Side-chain recognition between a minibinder and a YCII-related domain

The target was a YCII-related domain-containing protein, represented by this sequence: MNKYLVIYHAPVSAVKAMASATDEEKAAAMQPWFAWKEEMGEHLLDMGSPLFGGLKLNDNGTAVASQKEVTGYSMIQAASYDQAKELLIGHPHLRNGACEIEVHEAISM

The starting minibinder had this sequence: SAEEERSVRNAQSIIDLLSPEDRKVILESLKELLRAPRKDSQKVLVRIFRSASGFSEDAQIALFFLFFIVVMADLDKNVISRLIEYLESQ

A model of the two together, with the target as the first chain:
């Protein structure tokens, strides 16, 4: 089993759309994520967390807001990149066409 | 558990972004969720989001992710109770 970092991207407009959703839509939006968590079983090493307010560090020692639109992460395990991709097909984050997932193998040191 | 500790820490960080007035609403909301049967959790979440309709946009986003963390913790009573204790210590 190899470990993979899963990075969630969403533009500011998609985040704002969630905040503006109806109360019922907000409450219902969580269920597909919980279902995915349960379906992953042992493949899910860490559900991760939402991420906010990311910084980009400059070479002059200053920091500015990140423009990479990273909004969360998870850690998964799979036999290969092909399996990692298959485990993420139909992921709730991808239901919004503006949202993206990146997958990167975390190589053991 | 390490997962419980991460959930509590992440939720505490979100709580720290909220005004004292907003934190008071969150505290009462967590108490309601703690008392509610699991089958009623969606109805409680709807009431929580409705009660926060006067929050700023940023506070409503923070609220959403706070309860996202709680749902991903499977409505763990230990996680909810620790967040209540944190808010009461403010």
């Amino acid at each position: 089993m190899n470990k993979y970092l899963v990075i969630y991207h969403a533009p500011v407009s998609a985040v704002k759309a969630m905040a503006s959703a109806t109360d019922e839509e907000k409450a219902a939006a969580m269920q597909p994520w919980f279902a995915w968590k349960e379906e992953m079983g042992e493949h899910l090493l860490d559900m991760g967390s939402p991420l906010f307010g990311g910084l980009k560090l400059n070479d002059n020692g200053t920091a500015v807001a990140s423009q990479k639109e990273v909004t969360g992460y998870s850690m998964i395990q799979a036999a290969s990149y092909d399996q990692a991709k298959e485990l993420l097909i139909g992921h709730p984050h991808l239901r919004n066409g503006a949202c993206e997932i990146e997958v990167h193998e975390a190589i053991s040191m | 558990s390490a997962e419980e500790e991460r959930s509590v820490r992440n939720a505490q960080s979100i709580i720290d972004l909220l005004s004292p007035e907003d934190r008071k609403v969150i505290l009462e909301s967590l108490k309601e969720l703690l008392r509610a049967p699991r089958k009623d959790s969606q109805k409680v979440l709807v009431r929580i989001f409705r009660s926060a309709s006067g929050f700023s946009e940023d506070a409503q986003i923070a609220l959403f992710f706070l309860f996202f963390i709680v749902v991903m913790a499977d409505l763990d009573k230990n996680v909810i109770s620790r967040l209540i204790e944190y808010l009461e210590s403010q």

All structures and changes in binding described here were predicted by computation, and none was confirmed by measurement.

After I to Y at position 61 and D to I at position 74, the binder was predicted to bind far more loosely than the starting design, which served as the template. Binder I61, in helix 4, had rested against target V15, and the loop residue D74 against target F34. The variant could not be placed reliably, so crowding by the larger tyrosine was only a possible cause.

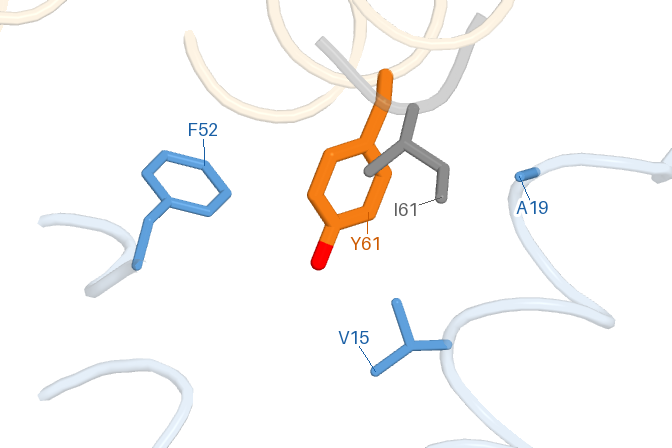
I to Y at position 61 near target V15, A19 and F52, with the old side chain gray, the new one orange and target residues blue. Only one of the repeated predictions is pictured each time, with dashes for its possible hydrogen bonds; the description keeps to bonds found in a majority of the models.

Carrying L to Q at position 45 and V to L at position 46, the modelled complex appeared much less stable than the template. In binder helix 3, L45 had touched target A27, and V46 had touched target D23 and E24. No dependable arrangement emerged, but added polarity or bulk may have spoiled this close fit.

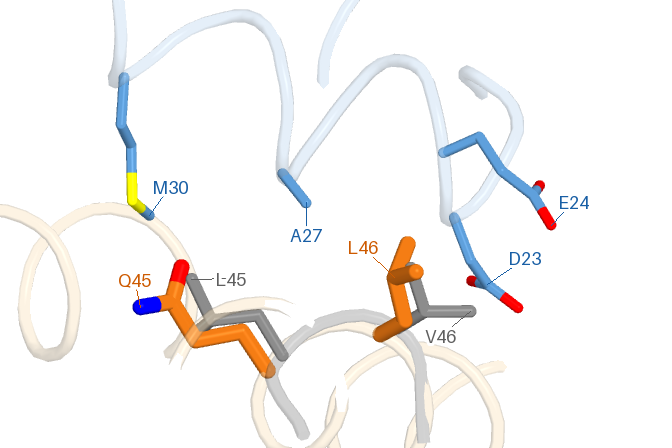
L to Q at position 45 and V to L at position 46, with target D23, E24, A27 and M30.

The predicted consequence of R to H at position 6 and F to I at position 64 was weakened binding. Binder R6, in helix 1, had formed a salt bridge with target D46, while F64, in helix 4, lay among target M18, K26, A29 and M30. The new contacts were uncertain, but a mostly uncharged histidine would replace the bridge poorly, and isoleucine would fill less space than the ring.

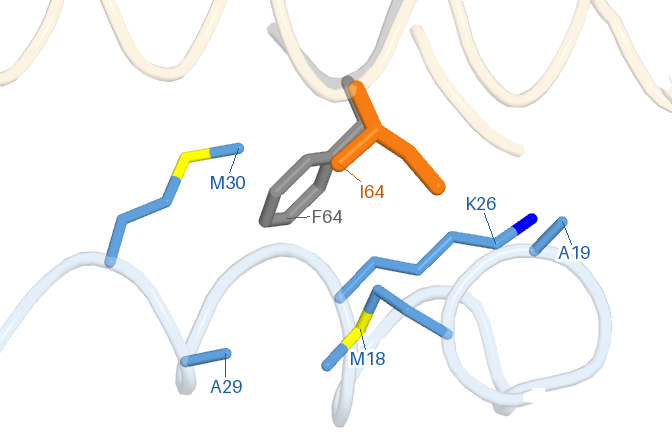
F to I at position 64, among target M18, K26, A29 and M30.

R to H at position 6 with V to Y at position 46 was computed to strongly disfavor complex formation. The bridge to target D46 was again at risk, and no clear binding geometry resulted. Since the preceding variant shared the histidine and lost less, tyrosine probably fitted badly where valine had met target D23 and E24.

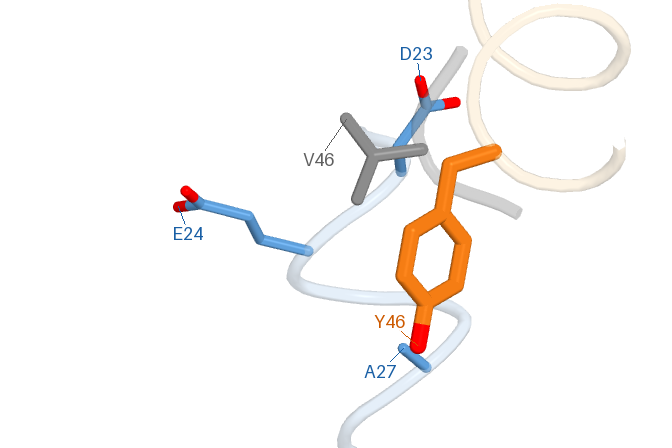
V to Y at position 46, beside target D23, E24 and A27.

After F to S at position 49 and F to K at position 64, the binder was expected to bind much more loosely. Binder F49, in helix 3, had covered target D23, K26, A27 and M30, sharing K26 and M30 with binder F64. The variant's placement was unresolved, but losing both rings presumably emptied the nonpolar center of the interface, and the new lysine could have repelled target K26.

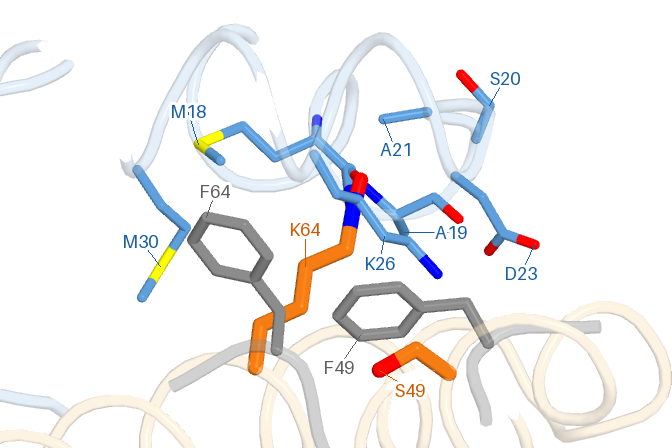
F to S at position 49 and F to K at position 64, with target M18, D23, K26 and M30.

With R to K at position 50 and E to R at position 57, the computed complex appeared less stable than the template. Binder R50, in helix 3, had formed salt bridges with target D23 and E24, and E57, in helix 4, had lain against target K16. Lysine preserved the first charge, so the reversal beside K16 seemed the likelier cause, though no trustworthy structure supported this.

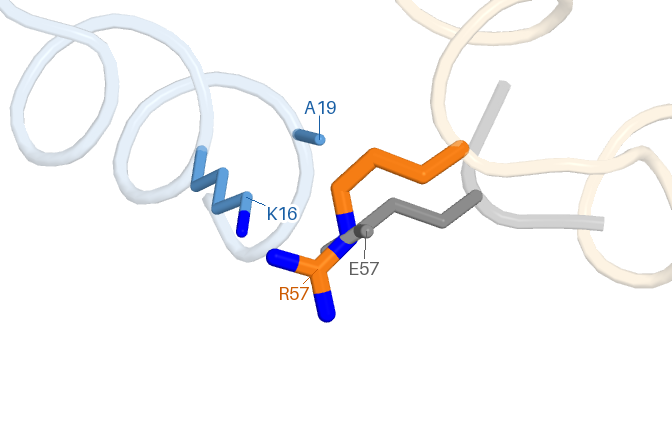
E to R at position 57, near target K16 and A19.

The predicted result of I to V at position 26 and F to L at position 67 was greatly strengthened binding, and this variant became the template. Position 26, in binder helix 2, made no lasting target contact with either side chain. In helix 4, L67 settled against target M30, which F67 had only grazed. Binder M72 also reached M30, while binder F68 left it and binder Q42 stopped packing against target A27. Leucine may have allowed a better fit around the flexible methionine, although the two mutations were not tested separately.

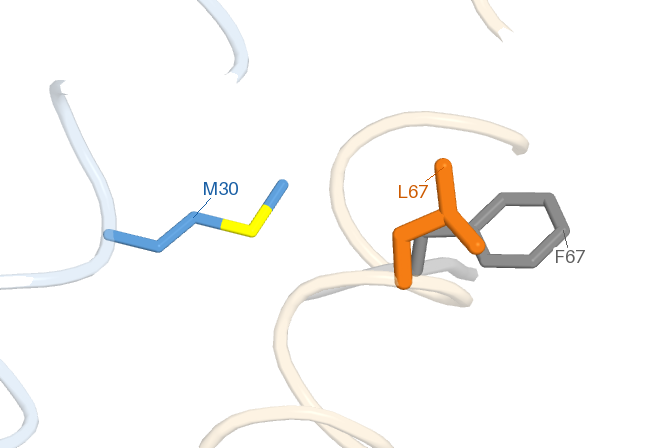
F to L at position 67, beside target M30.

F to E at position 49 with L to F at position 67 was predicted to weigh heavily against complex formation. Both original side chains had touched target M30, and their replacements could not be located with confidence. Besides undoing the leucine, the variant put a negative charge where a ring had adjoined target D23, plausibly causing repulsion.

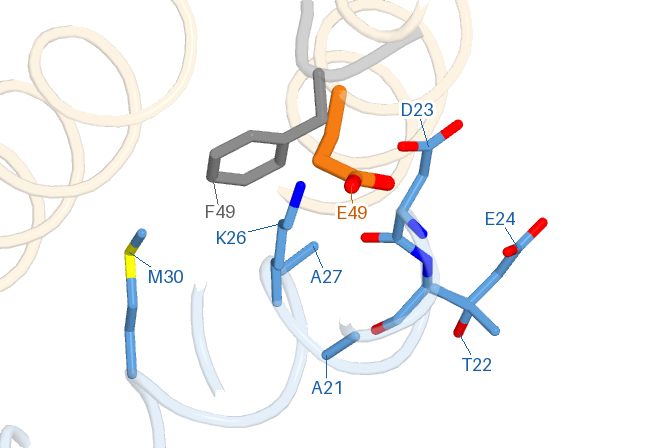
F to E at position 49, overlaid on the template's pose, with target D23, K26, A27 and M30.

After R to N at position 6 and D to I at position 74, modelled binding was far looser. The short, neutral N6 scarcely reached target D46, and the salt bridge disappeared. Binder I74 kept the contact with target F34, but binder L67 lost target M30. The missing charge pair was a reasonable, though unproven, explanation.

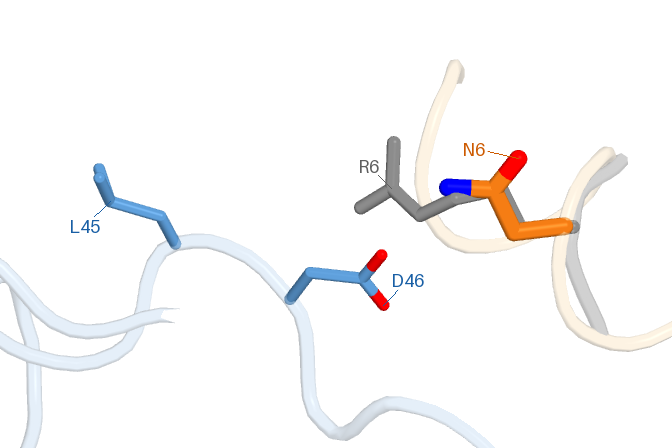
R to N at position 6, near target L45 and D46.

Carrying Q to E at position 42 and Q to Y at position 60, the predicted complex appeared far less stable than the template. Binder Q42, in helix 3, had hydrogen-bonded to the backbone of target A27. Glutamate, lacking the amide donor, only brushed that region. In helix 4, Y60 leaned on target K26 without the hydrogen bond that Q60 had made. Binder R50 also lost its bridge to target D23, and a new contact between binder N10 and target S49 apparently could not offset these polar losses.

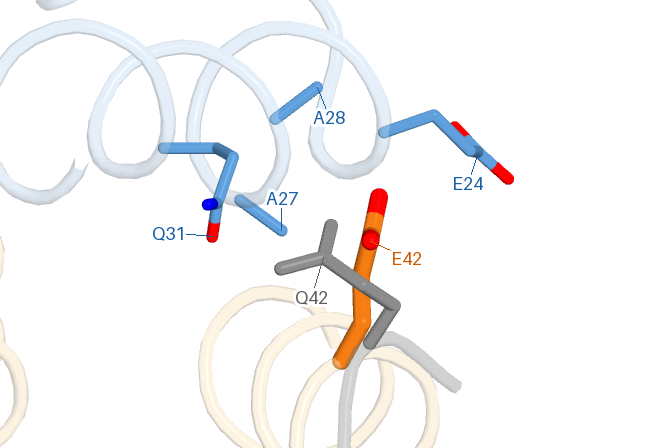
Q to E at position 42, with target E24, A27, A28 and Q31.

The computed consequence of N to Q at position 10 and L to F at position 67 was sharply weakened binding. In binder helix 1, the longer Q10 rested on target S49, which N10 had hardly reached. F67, however, withdrew from target M30 as binder F68 returned to it. This reversal again suggested a preference for leucine at 67, without excluding a cost from glutamine.

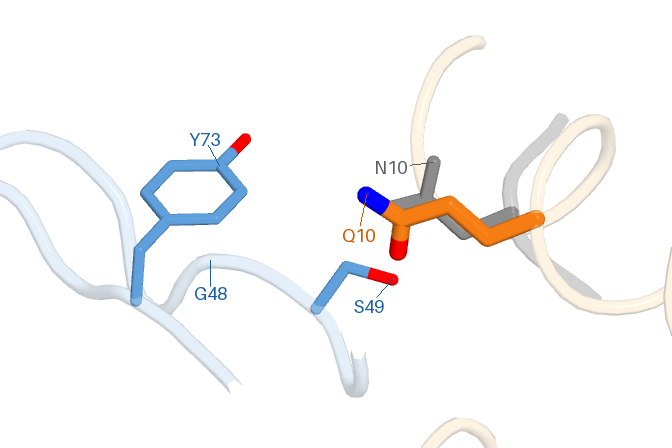
N to Q at position 10, near target G48, S49 and Y73.

N to I at position 10 with I to W at position 61 was expected to strongly disfavor association. Binder N10 had only skimmed target G48 and S49, whereas I61 fitted against target V15, M18 and A19. No reliable complex was obtained. As with tyrosine earlier, a large ring may have exceeded the room at 61.

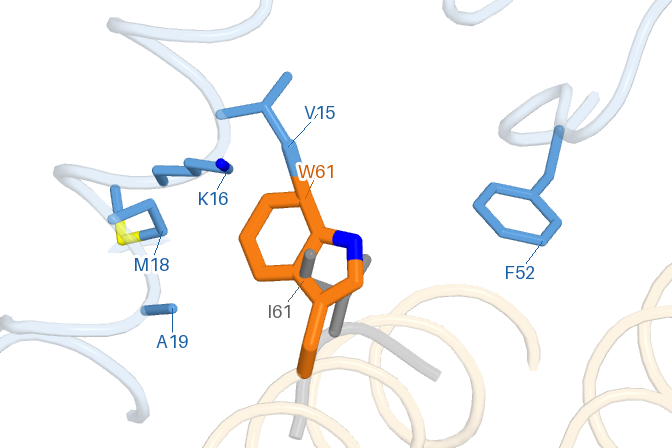
I to W at position 61, among target V15, M18, A19 and F52.

After A to L at position 62 and F to G at position 65, the binder was predicted to bind more tightly, and both helix 4 mutations entered the template. Binder F65 had covered target M18, P50 and F52, and glycine gave up nearly all of that contact. L62, unlike alanine, reached F52. Binder N10, I14 and I69 also gained contacts with target S49, F52 and P50, respectively. Moving the bulk by one helical turn may have let this target loop sit closer.

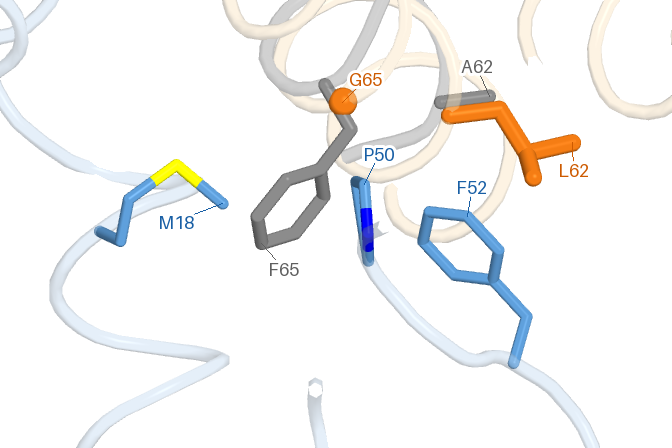
A to L at position 62 and F to G at position 65, with target M18, P50 and F52.

With R to Y at position 50 and D to G at position 74, the modelled complex appeared about as stable as the template, which was retained. Binder Y50 lost the salt bridges to target D23 and E24, and G74 made only glancing contact with target F34. Those interactions seemed dispensable here, unless offset by something the contacts did not reveal.

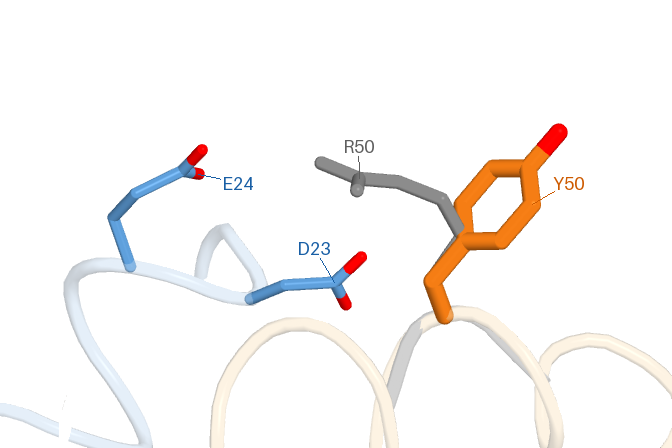
R to Y at position 50, beside target D23 and E24.

The predicted effect of Q to L at position 42 and M to E at position 72 was severely weakened binding. Leucine could not reproduce the hydrogen bond from binder Q42 to target A27. Binder M72, in helix 4, had nestled among target M30, W33, F34 and M47, where burying a carboxylate would probably be costly. The variant's own contacts remained undetermined.

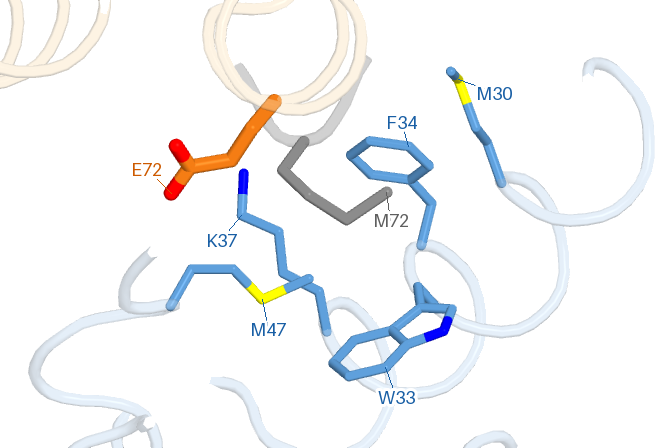
M to E at position 72, among target M30, W33, F34, K37 and M47.

F to W at position 49 with F to M at position 64 was computed to greatly hinder complex formation. The binder's two phenylalanines had shared target K26 and M30, and their replacements yielded no convincing arrangement. Both were still hydrophobic, which suggested that shape mattered as well as nonpolar character.

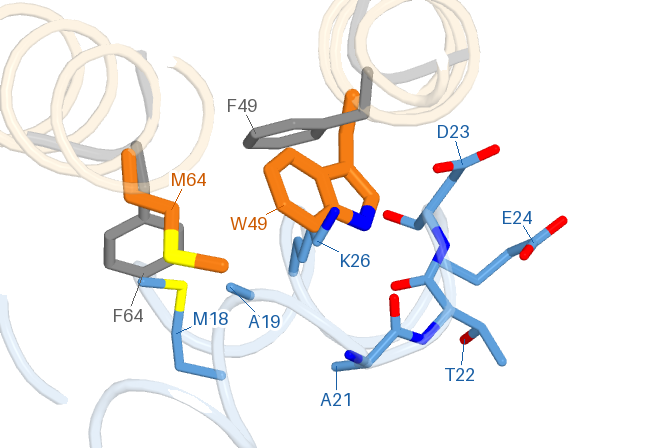
F to W at position 49 and F to M at position 64, overlaid on the template's pose, with target M18, D23 and K26.

After L to V at position 45 and L to Y at position 62, the binder was predicted to bind much as before, and the template stayed unchanged. Binder V45 still met target A27 and Y62 still met target F52, so both sites seemed to accept other largely nonpolar shapes. Binder Q42 added packing against target A27 and a hydrogen bond to target Q31, without evident net benefit.

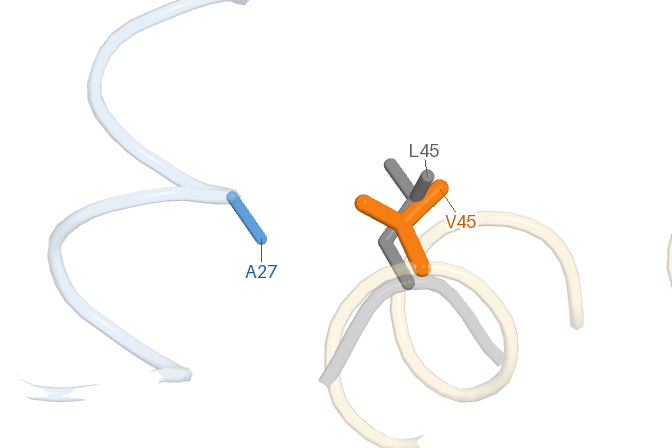
L to V at position 45, beside target A27.

The best design overall carried I to V at position 26, A to L at position 62, F to G at position 65 and F to L at position 67. Its interface was modelled with confidence, and its predicted binding far exceeded that of the starting design. Its sequence was: SAEEERSVRNAQSIIDLLSPEDRKVVLESLKELLRAPRKDSQKVLVRIFRSASGFSEDAQILLFGLLFIVVMADLDKNVISRLIEYLESQ

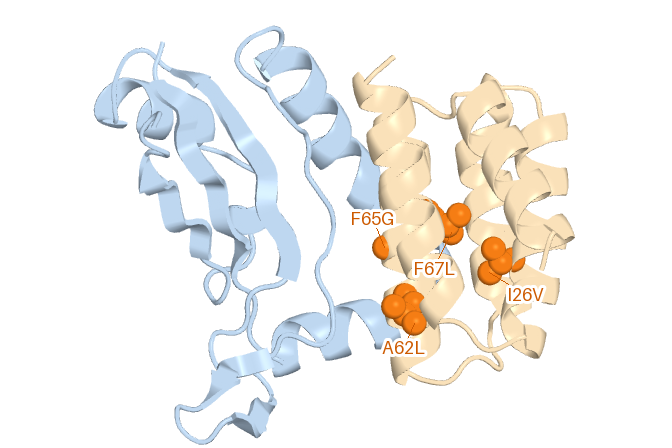
The whole final complex, with the target pale blue, the binder pale orange and the side chains that differ from the start as orange spheres.

Because mutations came in pairs, preferences at single positions remained inferences. The predictions favored a closely fitted nonpolar center around target M30, built from binder F49, F64, L67 and M72, with M72 extending to target W33, F34 and M47. Near target P50 and F52, they favored isoleucine at binder position 61 and leucine or tyrosine at 62, together with glycine at 65. At the rim, they favored keeping binder R6 opposite target D46, E57 beside target K16, and Q42 and Q60 as hydrogen-bond partners for target A27 and K26. Binder positions 50 and 74 tolerated tyrosine and glycine together, and 45 accepted valine. The predictions argued against charges at binder positions 49, 64 and 72, reshaping the two central phenylalanines, restoring the ring at 67, and larger side chains at 46 and 61.